User: The target is a DUF4177 domain-containing protein from an Anaerolineae bacterium.

Target sequence: MMKAHFHVPYSPEQPTVEHVESPIIYQREPLIWRYKLLTRDLDKHDTPPSEAELNELGAEGWEIAGIVAHGSRVYVYLKRVVS

Starting antibody Fv, numbered sequentially along each chain: VH: DVQLQESGPSLVKPSQTLSLTCSVTGDSIRGGAWSWIRKFPGNRLEYMGYVYAGNGTNYNPSLKSRISITRDTSKNQYYLDLNSVTTEDTATYYCANTLLEYWGQGTLVTVSA VL: DIVLTQSPATLSVTPGNSVSLSCRASQSINEDLHWYQQKSHESPRLLIKYASYRHSGIPSRFRGRGRGTRFRLSINSVETEDFGMYFCQQDYTKPWTFGGGTKLEIK

Expert: Every structure here, and every gain, loss or tie, is computed rather than measured.

User: Heavy-chain Y50 hydrogen-bonds to target E56 and E60. Light-chain D32 salt-bridges target R34, and light-chain Y50 touches target R34, R80 and V82. Does combining heavy-chain Y to F at position 50 with light-chain D to L at position 32 and Y to G at position 50 strengthen binding?

Expert: Yes, predicted binding strengthens, making this the running best. F50 still rests against both glutamates, L32 meets target R34 and W62, and the G50 backbone and light-chain S52 hydrogen-bond to R34. Removing the light-chain ring may let R34 settle in, though no substitution is isolated.

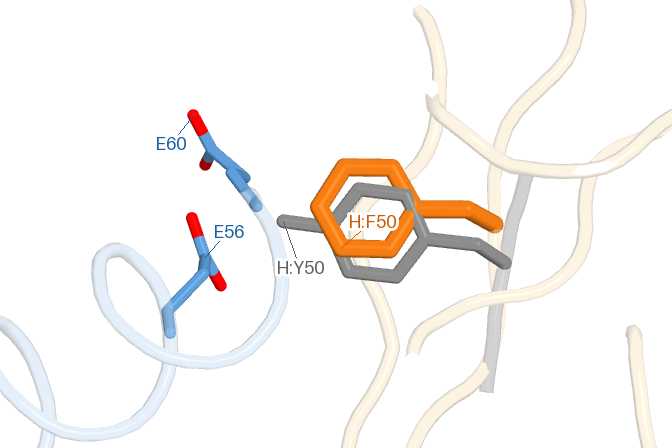
Heavy-chain Y to F at position 50 beside target E56 and E60, with the old side chain gray, the new orange and target residues blue. Here and below, any dashes link polar atoms that lie close in one sampled model; the text follows the consensus of the predictions, so the two can differ.

User: Light-chain E31 salt-bridges target R34. Is changing it and those new contacts likely to help, with heavy-chain F to V at position 50, light-chain E to N at position 31 and light-chain L to R at position 32?

Expert: No, predicted binding is far weaker, with no reliable placement. Losing an acid and adding a positive charge near target R34 may contribute.

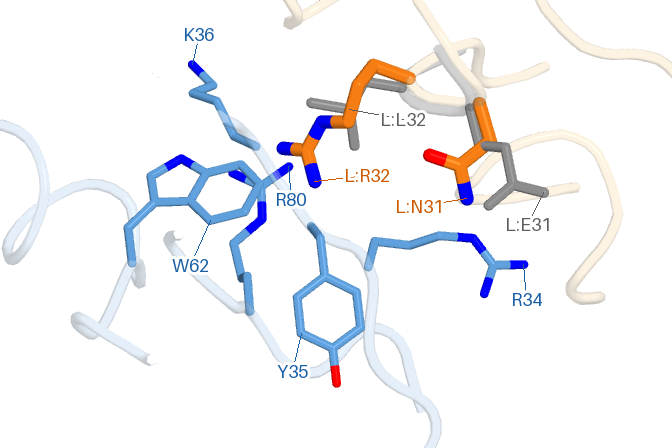
Light-chain L to R at position 32 and E to N at position 31, overlaid on the earlier pose near target R34 and W62.

User: Heavy-chain Y52 touches target E56 and A59, light-chain Y53 touches target I32, V82 and S83, and light-chain G50 bonds to target R34. How would heavy-chain Y to D at position 52 fare with light-chain G to I at position 50 and Y to R at position 53?

Expert: Likely far worse than the running best, and the predicted docking is uncertain. Charges replace two packing rings, and the aspartate may repel target E56.

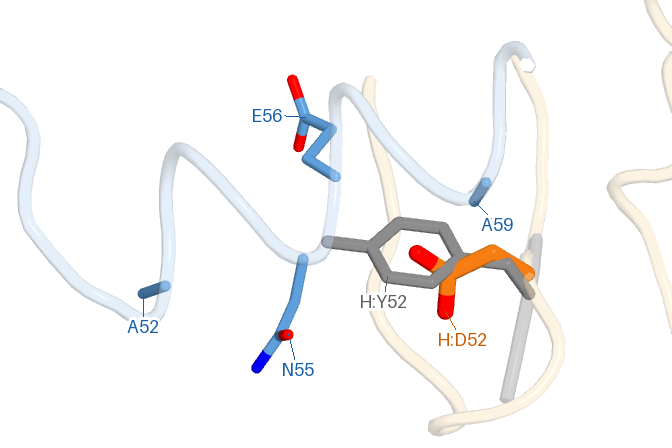
Heavy-chain Y to D at position 52, overlaid on the earlier pose near target E56 and A59.

User: Light-chain S52 hydrogen-bonds to target R34. Does S to M at position 52 tighten the hold?

Expert: No, predicted binding weakens. Methionine only grazes R34, and light-chain E31 loses its salt bridge there. The serine hydroxyl probably helps position that arginine.

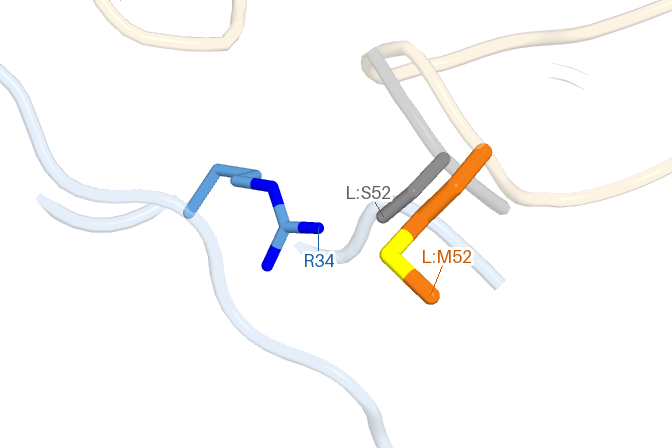
Light-chain S to M at position 52 beside target R34.

User: Heavy-chain L99 rests against target R80, and light-chain E31 and L32 against target R34. Is heavy-chain L to F at position 99 likely to help alongside light-chain E to L at position 31 and L to D at position 32?

Expert: No, it probably weakens predicted binding greatly. F99 meets target E60 and G61, L31 bonds to R34 through its backbone, and D32 takes over the salt bridge. Light-chain S52 and Y92 lose hydrogen bonds, which that bridge may not repay.

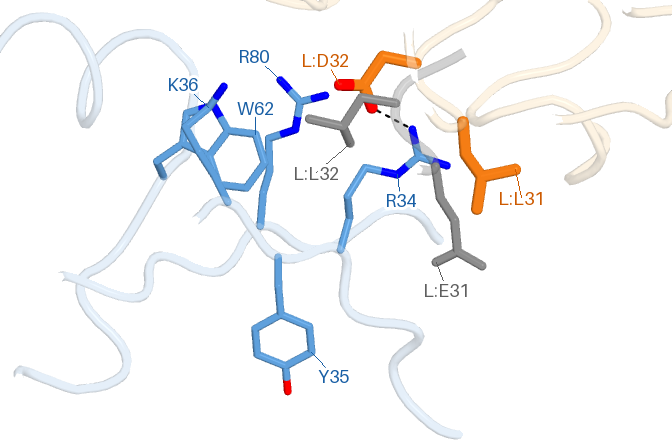
Light-chain L to D at position 32 and E to L at position 31 near target R34 and W62.

User: Light-chain D91 salt-bridges target R80. How would D to F at position 91 fare?

Expert: Likely far worse, with no dependable complex predicted. R80 apparently needs a negative partner here, or the ring cannot fit.

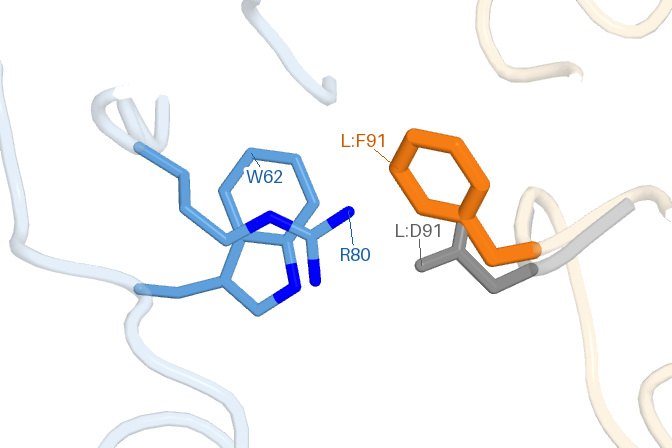
Light-chain D to F at position 91, overlaid on the earlier pose near target W62 and R80.

User: Heavy-chain T98 touches target E60, while light-chain G50 and Y53 meet target R34 and V82, respectively. Does heavy-chain T to K at position 98 strengthen binding together with light-chain G to W at position 50 and Y to L at position 53?

Expert: No, predicted binding falls sharply and the placement is uncertain. Tryptophan may crowd R34, but the effects cannot be separated.

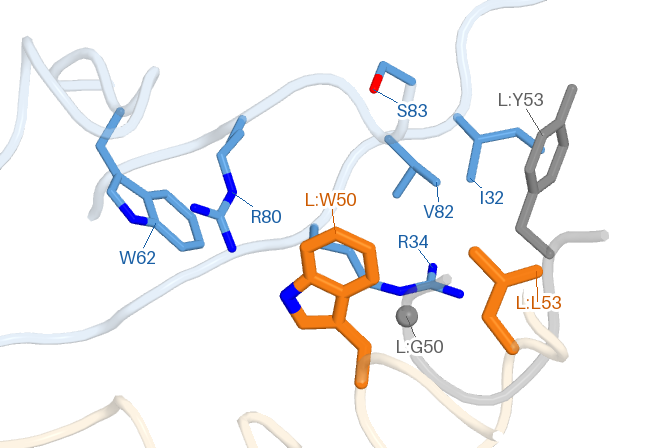
Light-chain Y to L at position 53 and G to W at position 50 near target I32, R34 and V82.

User: Is heavy-chain L to P at position 99 likely to strengthen binding, where leucine contacts target R80?

Expert: Yes, predicted binding improves, and this becomes the running best. Proline merely brushes target E60 and R80, but heavy-chain A33 regains a backbone hydrogen bond with target A59, and light-chain L32 reaches target K36. A stiffer H3 loop may seat its neighbors better.

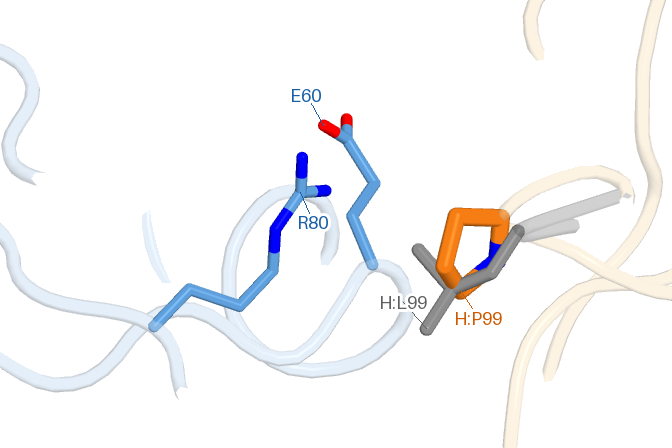
Heavy-chain L to P at position 99 beside target E60 and R80.

User: Light-chain L32 now touches target R34, K36 and W62. How would L to D at position 32 fare alone?

Expert: Likely far worse, with no convincing docking predicted. Despite the positive charges nearby, this spot seems to favor a hydrophobe against the tryptophan and the long side-chain stems.

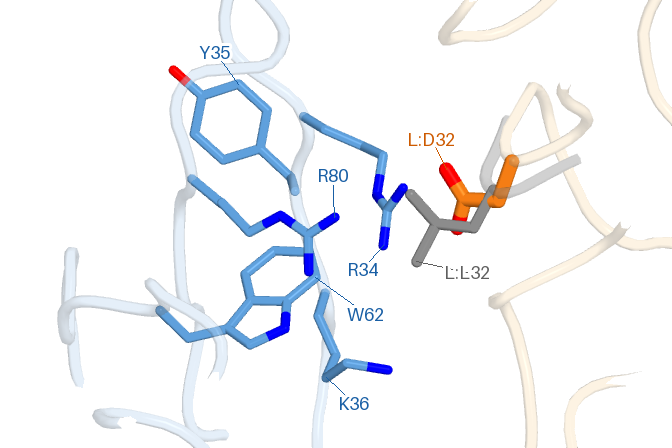
Light-chain L to D at position 32 near target R34, K36 and W62.

User: Light-chain G50 bonds to target R34 through its backbone. Does G to E at position 50 strengthen binding?

Expert: No, predicted binding gets much weaker. Glutamate salt-bridges target R34 and R80, yet light-chain E31 loses its bridge and light-chain L32 loses R34 and K36. The added side chain probably disturbs a better arrangement.

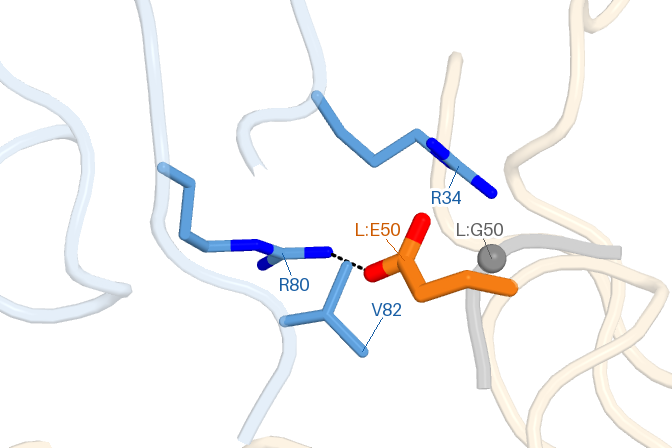
Light-chain G to E at position 50 beside target R34, R80 and V82.

User: Heavy-chain F50 touches target E56 and E60, light-chain Y92 target K36, and light-chain W96 target E60. Is heavy-chain F to H at position 50 likely to help with light-chain Y to A at position 92 and W to N at position 96?

Expert: No, the prediction is far weaker binding. H50 hydrogen-bonds to both glutamates, but A92 keeps only the backbone bond to K36, and N96 makes no lasting contact. Lost aromatic packing may outweigh the new bonds.

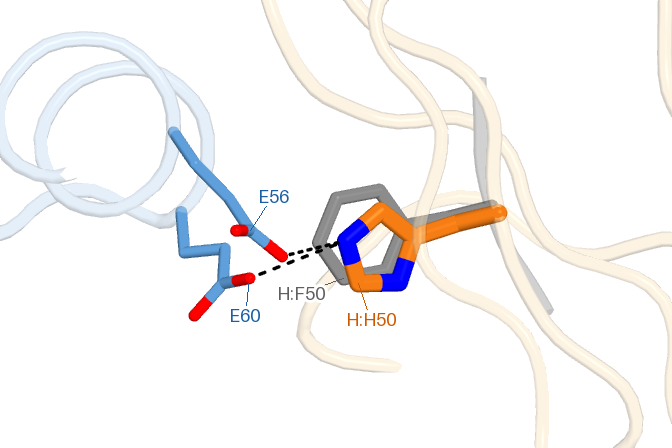
Heavy-chain F to H at position 50 beside target E56 and E60.

User: Heavy-chain A33 lies against target A59, backbone bonded to backbone. How would A to L at position 33 fare?

Expert: Likely far worse in predicted binding. Leucine touches target A59 and E60, but the backbone bond disappears and the antibody shifts. This close approach to the helix seems to need a small residue.

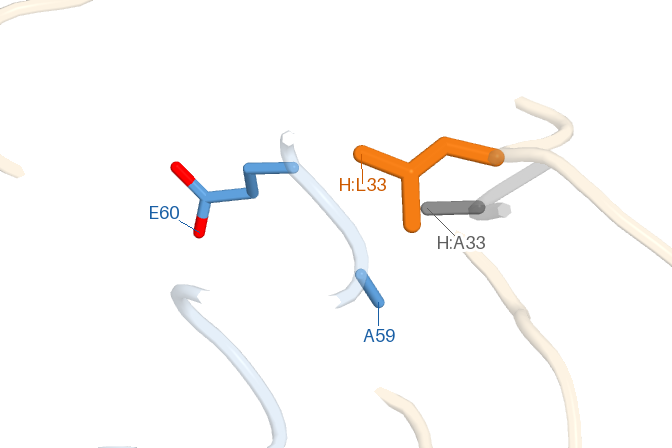
Heavy-chain A to L at position 33 beside target A59 and E60.

User: Heavy-chain G32 grazes target A59, while light-chain G50 and Y53 still meet target R34 and V82. Does heavy-chain G to K at position 32 strengthen binding with light-chain G to Y at position 50 and Y to I at position 53?

Expert: No, predicted binding drops steeply. K32 finds no stable partner, and I53 keeps only V82. Y50 recovers its original contacts, but light-chain L32 loses R34 and K36, as with glutamate, again suggesting crowding.

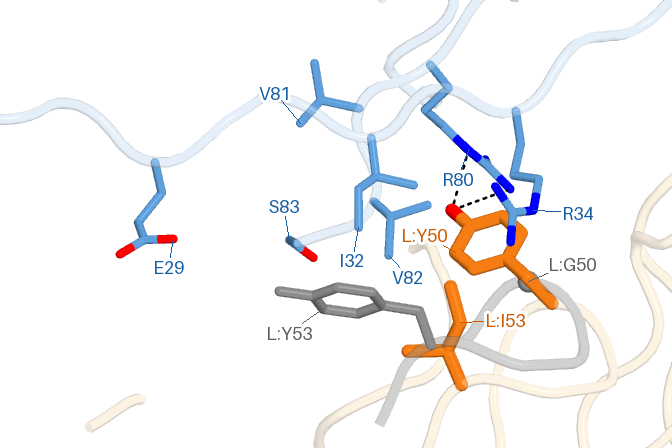
Light-chain Y to I at position 53 and G to Y at position 50 near target I32, R34 and V82.

User: Light-chain framework residue K49 lies along target V82 and hydrogen-bonds to its backbone. Is K to V at position 49 likely to help?

Expert: No, predicted binding is much weaker, without a trustworthy placement. Valine presumably lacks the reach, and its side chain cannot hydrogen-bond.

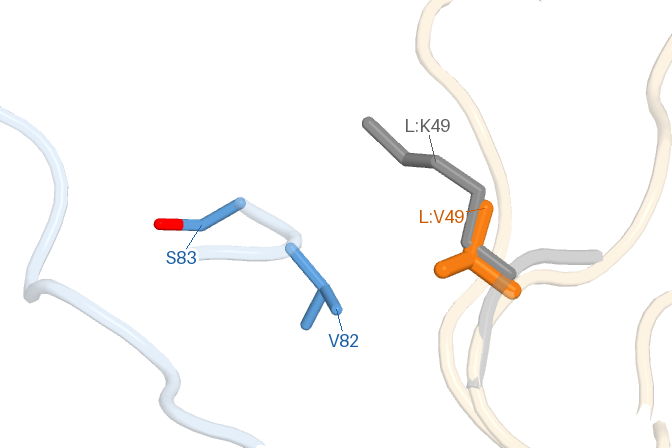
Light-chain K to V at position 49, overlaid on the earlier pose near target V82 and S83.

User: Heavy-chain G32 only skims target A59. How would G to A at position 32 fare alone?

Expert: Likely worse. Alanine also skims A59, but the modelled hydrogen bonds from heavy-chain A33 to A59 and heavy-chain Y52 to target E56 vanish. Glycine may permit a loop shape that supports them.

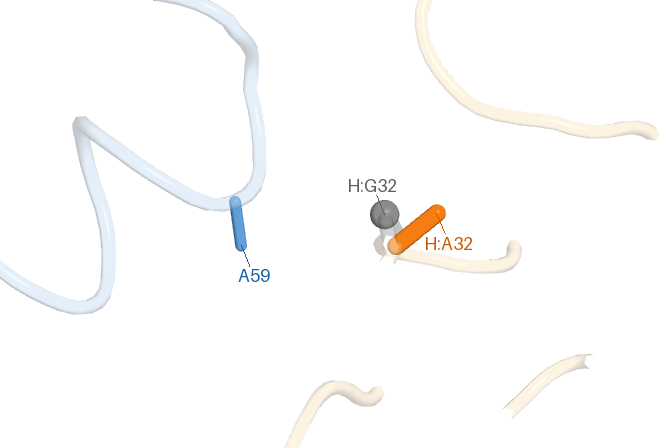
Heavy-chain G to A at position 32 beside target A59.

User: Heavy-chain Y52, light-chain G50 and light-chain Y92 hydrogen-bond to target E56, R34 and K36, respectively. Does heavy-chain Y to H at position 52 strengthen binding with light-chain G to L at position 50 and Y to H at position 92?

Expert: No, predicted binding is far weaker and the docking unresolved. Smaller rings or a filled glycine site could each contribute.

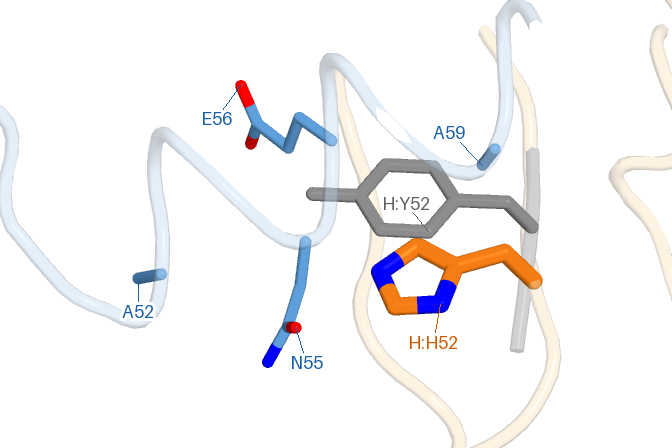
Heavy-chain Y to H at position 52 near target E56 and A59.

User: Is heavy-chain Y to Q at position 52 likely to help alone, where tyrosine covers target E56 and A59?

Expert: No, predicted binding weakens greatly, with no credible placement. Glutamine can hydrogen-bond too, so the broad ring probably matters, consistent with the aspartate and histidine candidates.

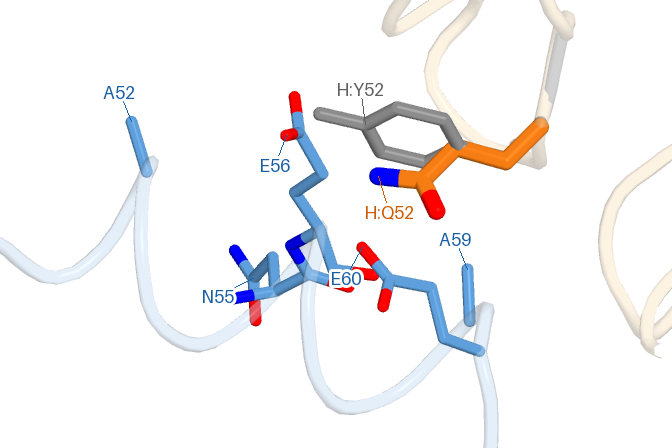
Heavy-chain Y to Q at position 52, overlaid on the earlier pose near target E56 and A59.

User: Light-chain N30 just brushes target Y35. How would N to W at position 30 fare?

Expert: Likely better, so it becomes the running best. In the model, tryptophan lies against target Y35, L37 and Y77, and light-chain Y92 gains a hydrogen bond to the L37 backbone. The large ring probably covers an underused hydrophobic patch.

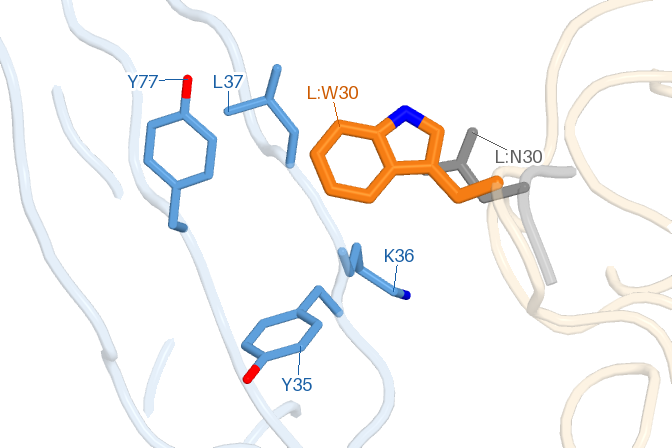
Light-chain N to W at position 30 beside target Y35, K36, L37 and Y77.

User: Which candidate is best overall?

Expert: That last one, with a confident modelled interface and far better predicted binding than the start. It carries heavy-chain F50 and P99 and light-chain W30, L32 and G50.

Its sequence: VH: DVQLQESGPSLVKPSQTLSLTCSVTGDSIRGGAWSWIRKFPGNRLEYMGFVYAGNGTNYNPSLKSRISITRDTSKNQYYLDLNSVTTEDTATYYCANTPLEYWGQGTLVTVSA VL: DIVLTQSPATLSVTPGNSVSLSCRASQSIWELLHWYQQKSHESPRLLIKGASYRHSGIPSRFRGRGRGTRFRLSINSVETEDFGMYFCQQDYTKPWTFGGGTKLEIK

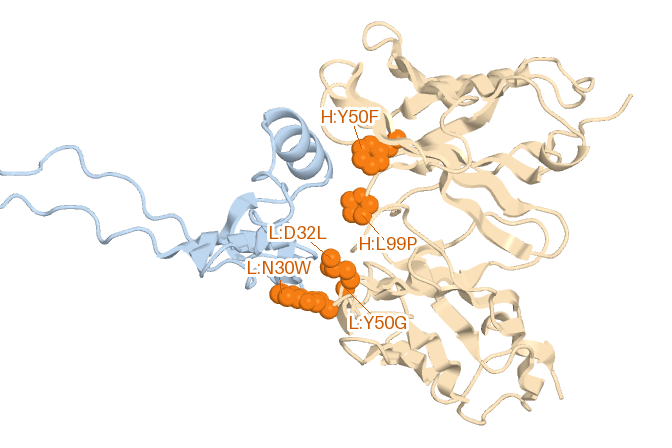
The whole final complex, with the target pale blue, the binder pale orange and side chains differing from the start as orange spheres.

User: What does this target want from a binder?

Expert: Along the target's strands, the predictions favor a large aromatic at light-chain 30 over Y35, L37 and Y77, and a hydrophobe at light-chain 32 against R34, K36 and W62. They favor acids at light-chain 31 and 91 for target R34 and R80, with light-chain G50 and S52 accommodating R34. Light-chain K49 and Y53 hold target V82, and light-chain Y92 meets target K36.

At the target's E56, A59 and E60 helix, they favor aromatic heavy-chain F50 and Y52, small heavy-chain G32 and A33, and proline at heavy-chain 99. Heavy-chain N58 and light-chain K94 and W96 also engage those glutamates, though none is tested alone.

The predictions argue against filling the small sites, removing contacting tyrosines and tryptophans other than the two tyrosines at position 50, or adding salt bridges at the expense of existing packing.